Client: Which surface of the target does this binder cover?

Consultant: A mostly helical face of a DUF4928 domain-containing protein from Pseudomonadota, with aromatic and aliphatic side chains bordered by charged ones. The 72-residue minibinder lays two helices across it. The structures we discuss are computed, as are the outcomes judged from their interfaces; none is measured.

Client: Here is the target sequence: MRIYMIDRNIVSKISSDFKNCRSEDKNLIKSLDTKGSAISLLLANIEGRLGAPQDMGQASFGMLAEGEMVKGFFKKARVDTDFFEVFNNLASWGITSHQSDSFLKHSEVVAYLQDTLHQPRSLAQAKEIREDIFNFVSNRGLEIGHPIVLCGLATLYGNQNARGVLKPKEPKENDLKRDARIYNALADLMVIVNLSELIDGSRRTGMNMKIHFETIDRPLRGFIREFGLLGVARSRLALVNDSTITLGFNMSLFPKLIGAEAEEFMKWINTKKRQT

And the starting binder: SERKKRLEKRAENLYADFYMYLAVAIQLFLEIKDNDGDDEYLKELEKQFDELREMLLETKKQDQETRKEIAQ

This is the structural model for those sequences.
């Protein structure tokens, strides 16, 4: 059985606006509805629909309300909506009980990266900026190989998919959308962490889950592909919690780094991994 | 203090265990819904599912106790 972990954007389209969806997105979402497929809302329920952290009541309500819409949409595929009805209390507790522990620190890092990376940088400027990035994230307990940090470094070195996920913007005092932009970028990056934990847990328990991840967000799809987490997902994790996670990566993550510059960067990042 | 650091590490481990148990429980739930023909296999899946339910409840209980100790 193939288990498709669908993202928040797919659930939102199903729940409220499927008819106005782009034809490509409609076709992708409909293609999941086959007898051999199972659809999981776990990752979408973790993000929620508020554009902000959920409390337990909000998570509980959202699981039930959106679960009904998703259950009615898929005719052939199995959905785990009944699981979230039966296990509502445990699931809503589990996804909300740990959000606050790291949310502030992760949000501060995302905000810093959005403010810092809104314009292109030369390779010489990038060397200075990556040191500032390392110092800022280390002071907040993030490893250099954390998905949030790698997204920032990838954006710095010309990865357009990473930039699309991070959504950098020039800081302004009256930016009413800033908090939502931070949360949305953070939520997308935390999909990588949560998906990697699911795959690693499946491997350690010997369950051999055939986990697939699907999204209609093109930048997120492209960025996640760099870690082998699209389609049949495979984790490159060294660690298992959301603050100390470190991902393996290919140098394609950093398009501006070629030849000697790539070798210098690999020395630099390996040095920083040992420091943390 | 070292006691607080140990309790915080315990809470982190319980968090990781909870997500692992939740993921396995979702997969078993979906497999139970898919299985139609092998009563012995279905009984084994349902037994494993009930065991995971108890592990999720116990993990929640231990996390709540750990958080109370941290708050002291």

Each step mutates the best binder so far, the template. What does A11S+A25T+Q27H do?

Consultant: All three sit on the binder's first helix. A11 grazes the target's H98, A25 rests on its F83, and Q27 lies against its I3 and M209. The variant comes out behind in the prediction. Its placement on the target is uncertain, so I can't describe new contacts or single out one mutation.

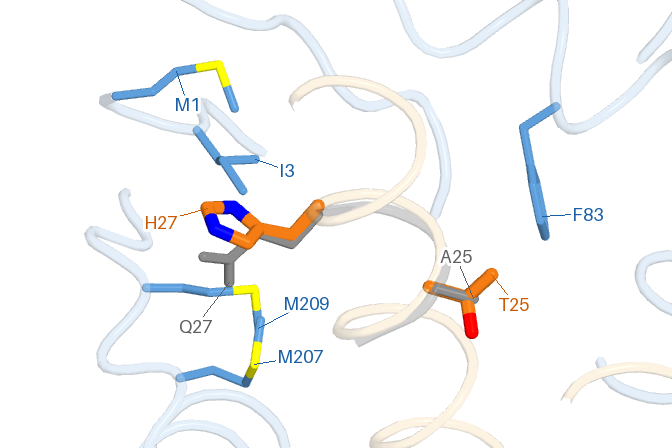
Q27H and A25T near target M1, I3, F83 and M209, with old side chains in gray, new ones in orange and target residues in blue. These views use one predicted model apiece and draw its polar contacts as dashes; a bond that most other predictions lack is treated as absent in the text.

Client: What about L56I?

Consultant: Binder L56, on the second helix, only brushes target L90. In the prediction, isoleucine comes out behind, with no dependable pose. Branching close to the backbone may suit the helix less well, but so light a contact explains little.

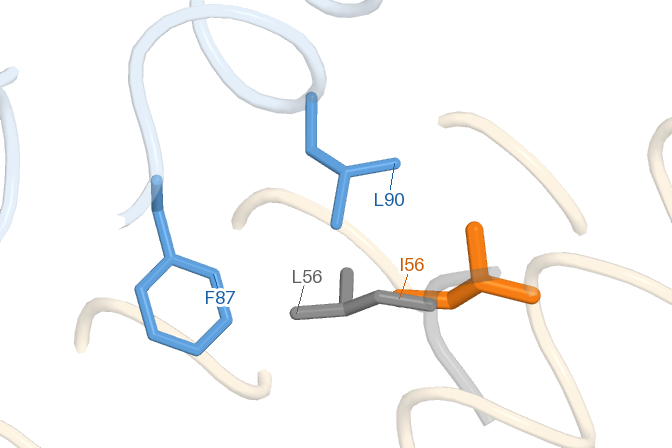
L56I overlaid on the template's pose, beside target F87 and L90.

Client: How does L22K fare?

Consultant: L22, on the binder's first helix, sits against the ring of target F83. Lysine comes out far behind, and the prediction settles on no clear arrangement. The likely cost is putting a charge on a nonpolar patch, where it would have to shed water.

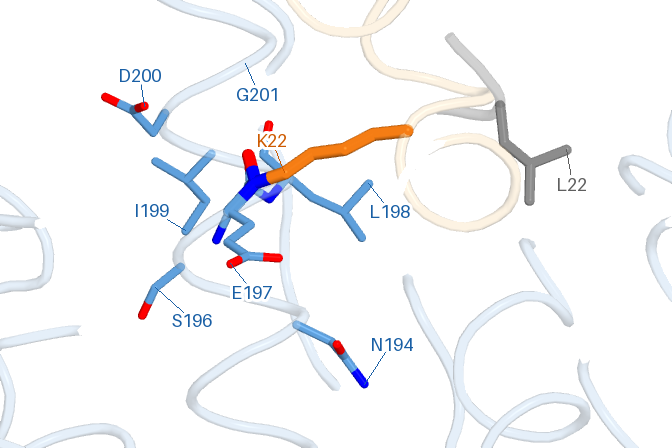
L22K, shown with target residues including N194, E197, L198 and G201.

Client: And L22W at the same position?

Consultant: This replaces the leucine on target F83 with a large aromatic group. It comes out behind the template in the prediction, though by less than lysine. The pose is again unreliable, but I infer that nonpolar character isn't enough here, and size and shape matter too.

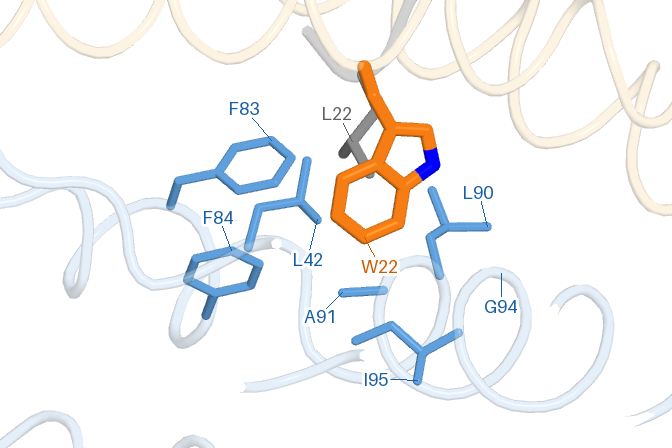
L22W among target L42, F83, L90, A91 and I95.

Client: What happens with A25Q?

Consultant: Binder A25 offers just a methyl group to target F83. With glutamine, the design comes out behind in the prediction and can't be placed with confidence. A polar amide is probably a poor partner for that ring. The earlier threonine was polar too, though it came with other mutations.

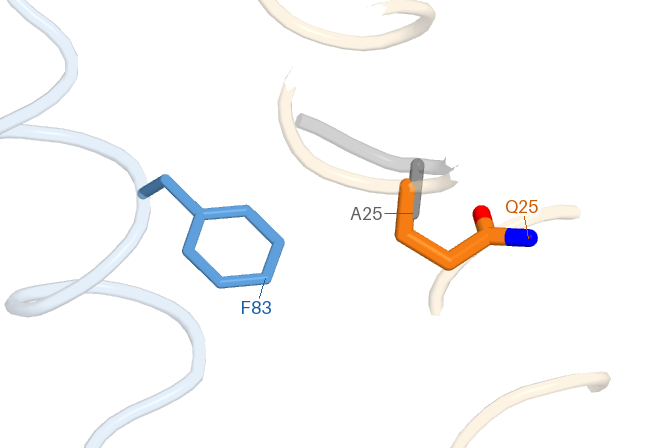
A25Q next to target F83.

Client: What does L22P give?

Consultant: Here the leucine touching target F83 gives way to proline, and the prediction has the variant coming out far behind. No trustworthy pose emerges. Proline lacks the backbone hydrogen that helical bonding needs, so it may distort the first helix as well as remove the leucine's contact.

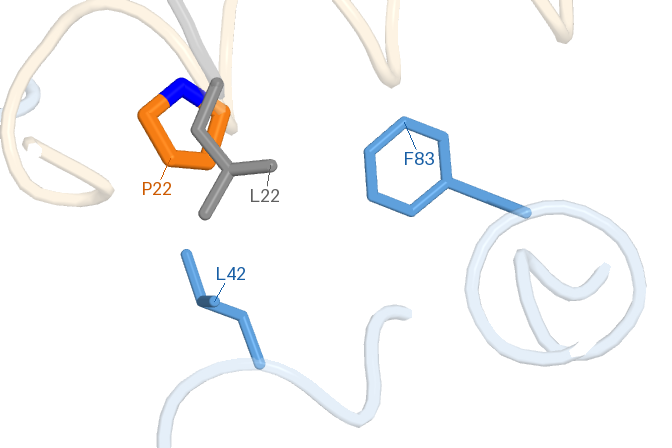
L22P with target L42 and F83.

Client: How about Q27R+F29Q+L30I?

Consultant: Along the binder's first helix, Q27 meets target I3 and M209, F29 meets target D82 and F83, and L30 meets target M1 and D80. Together the mutations come out far behind in the prediction, leaving the binder's position unresolved. Losing an aromatic partner for F83 is a plausible cause, but the added charge or altered branching could also contribute.

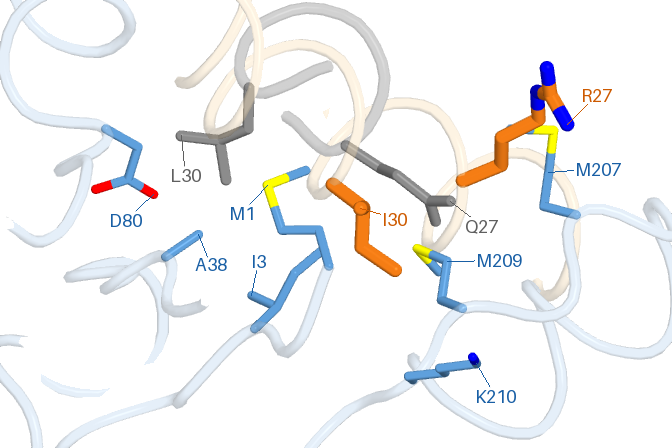
L30I and Q27R overlaid on the template's pose, near target M1, I3, D80 and M209.

Client: And F18Q+A23E+F29L?

Consultant: Binder F18, also on the first helix, nestles against target L90, W93 and G94. A23 just reaches target L198 and M209, while F29 leans on target D82 and F83. This set comes out far behind in the prediction, without a reliable pose. It removes two aromatic rings and puts an acid near nonpolar side chains. Any of these could hurt, and their effects can't be separated.

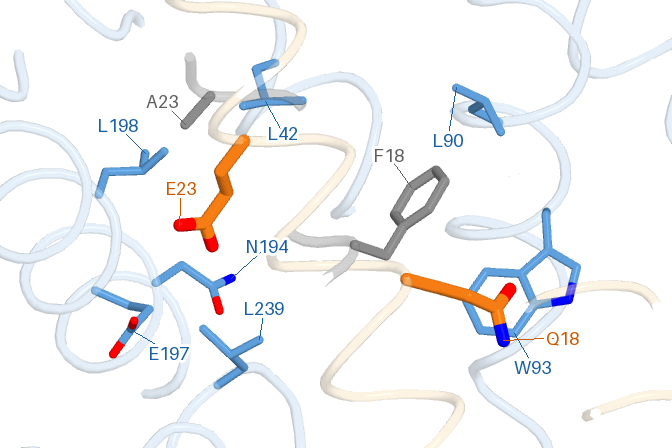
A23E and F18Q, with target residues including L42, L90, W93 and L198.

Client: What is the result of E31W+F49I+R67Q?

Consultant: Binder E31 touches target M1. On the second helix, F49 contacts target F83 and F87, while R67 hydrogen-bonds to target H98 and the S97 backbone and forms a salt bridge with D101. The combination comes out far behind in the prediction, and its contacts are too uncertain to read. Glutamine can't keep the salt bridge and isoleucine lacks the ring, so both are suspects, as is the bulky tryptophan.

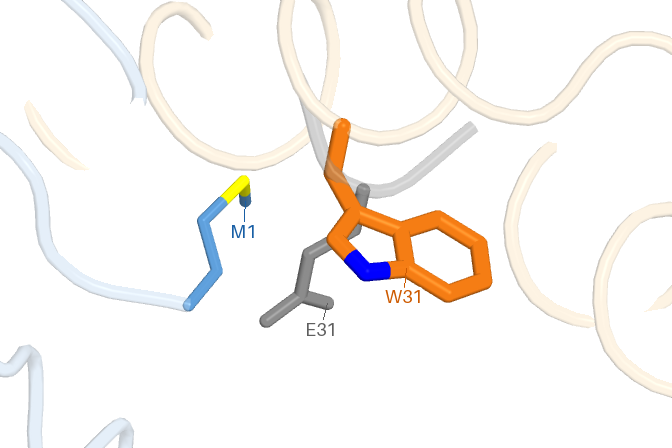
E31W overlaid on the template's pose, beside target M1.

Client: Where does D34P land?

Consultant: D34, late in the binder's first helix, lies against target R78 and pairs with its charge. Proline comes out behind in the prediction. There is no firm pose to inspect, but it can't form that salt bridge and may strain the end of the helix.

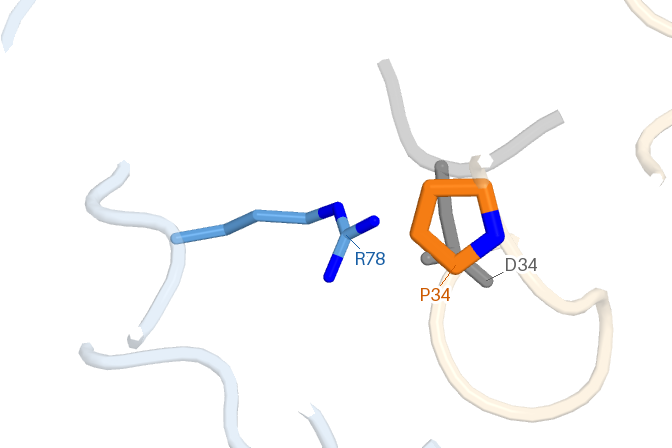
D34P overlaid on the template's pose, beside target R78.

Client: What about A23M?

Consultant: Binder A23 makes only glancing contact with target L198 and M209. Methionine comes out about level in the prediction, so the starting design remains the template. The longer side chain does settle against L198, so there seems to be room for it, but the contact brings no evident benefit.

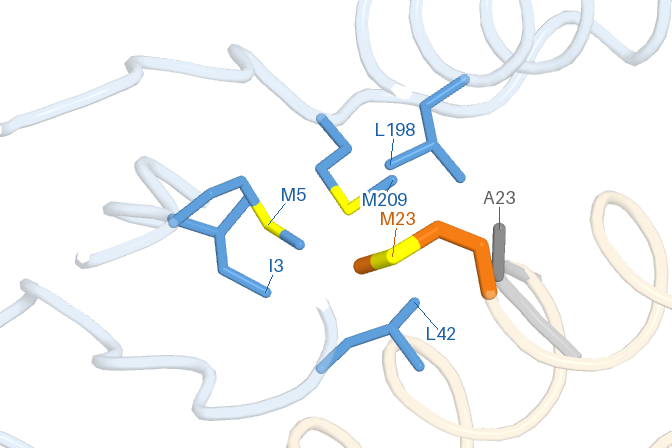
A23M among target I3, M5, L42, L198 and M209.

Client: How does M20F compare?

Consultant: M20, on the binder's first helix, lies over target G201 and T205. Phenylalanine comes out far ahead in the prediction, and M20F enters the template. The ring keeps both contacts and adds target L198, S202, M207 and M209. Glycine has no side chain, so G201 probably leaves a hollow that a flat ring fills better than a flexible methionine.

Elsewhere, binder D17 gains a salt bridge with target R204, and V24 reaches target M209. Binder Q27 trades its M209 contact for a hydrogen bond to the target's N208 backbone, and D34 loses its packing against target R78.

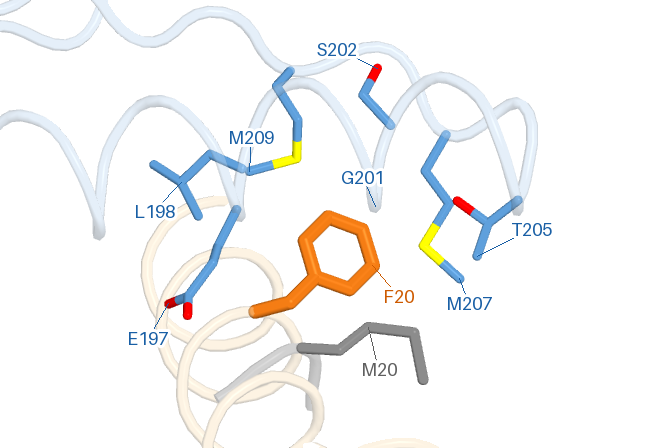
M20F with target L198, G201, S202, T205, M207 and M209.

Client: On that template, what does A25L+I26A+R53M do?

Consultant: Binder A25 touches target F83, and I26 now contacts target L42, D80, F83 and F84. R53, on the second helix, rests on target F87. In the prediction the trio comes out ahead, and all three are carried forward.

L25 stays on F83, the smaller A26 keeps D80 and F83, and M53 covers both F87 and target L90. Binder L22, Q27 and F29 pick up target A91, M1 and V86, respectively. Binder Y19 loses target L42 and L198, and A23 also loses L198. Shifting bulk between neighbors may improve the fit around F83, and methionine may suit the nonpolar patch better than arginine, but no mutation can be credited alone.

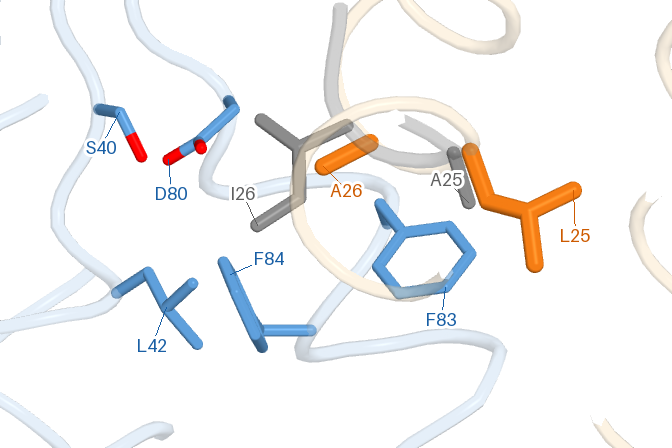
I26A and A25L near target L42, D80, F83 and F84.

Client: And D63I?

Consultant: In this template, D63 on the binder's second helix scarcely reaches target W93. The isoleucine variant comes out far ahead in the prediction and becomes the template. I63 packs against W93, and a hydrocarbon side chain likely suits that broad ring better than a carboxylate does. Binder E12 also gains a hydrogen bond to target H98, and Y15 meets target S97 and hydrogen-bonds to its backbone. Binder M53 gives up target L90.

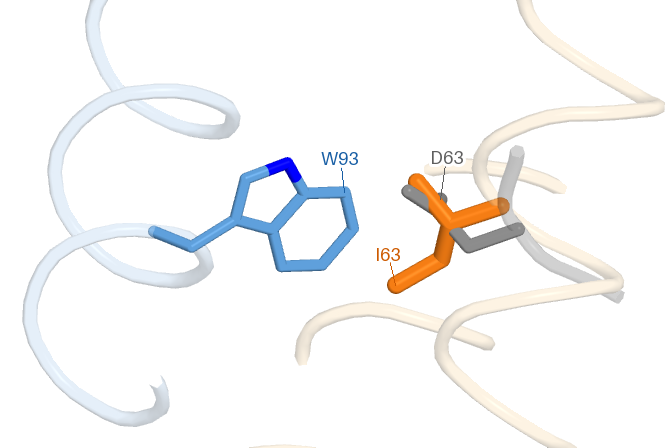
D63I beside target W93.

Client: Which design is best overall?

Consultant: The one carrying M20F+A25L+I26A+R53M+D63I. It comes out far ahead of the start in the prediction, with a confidently modelled interface.

Its sequence is: SERKKRLEKRAENLYADFYFYLAVLAQLFLEIKDNDGDDEYLKELEKQFDELMEMLLETKKQIQETRKEIAQ

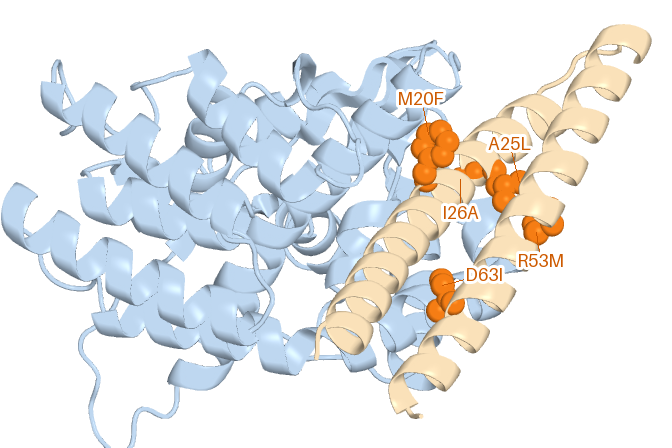
The whole final complex, with the target in pale blue, the binder in pale orange and side chains that differ from the start as orange spheres.

Client: So what does this target want from a binder?

Consultant: The predictions favor well-fitted nonpolar side chains on three patches. The clearest cases are phenylalanine at binder position 20, over target G201 and its neighbors, and isoleucine at 63, against target W93, which binder F18 also contacts. Around target F83 and F87, they favor leucine at 22 and, as a group, L25, A26 and M53. Binder F29 and F49 cover that patch too, though their importance, like that of F18, rests on combined mutations.

At the rim, the best model pairs charges: binder D17 with target R204, R234 and R236, K33 with target D82, D34 with target R78, and R67 with target D101.

The predictions argue against proline at 22 or 34, lysine or tryptophan at 22, glutamine at 25 and isoleucine at 56. Extra nonpolar contact isn't automatically favored either, since methionine at 23 touches more of the target and leaves the outcome about the same.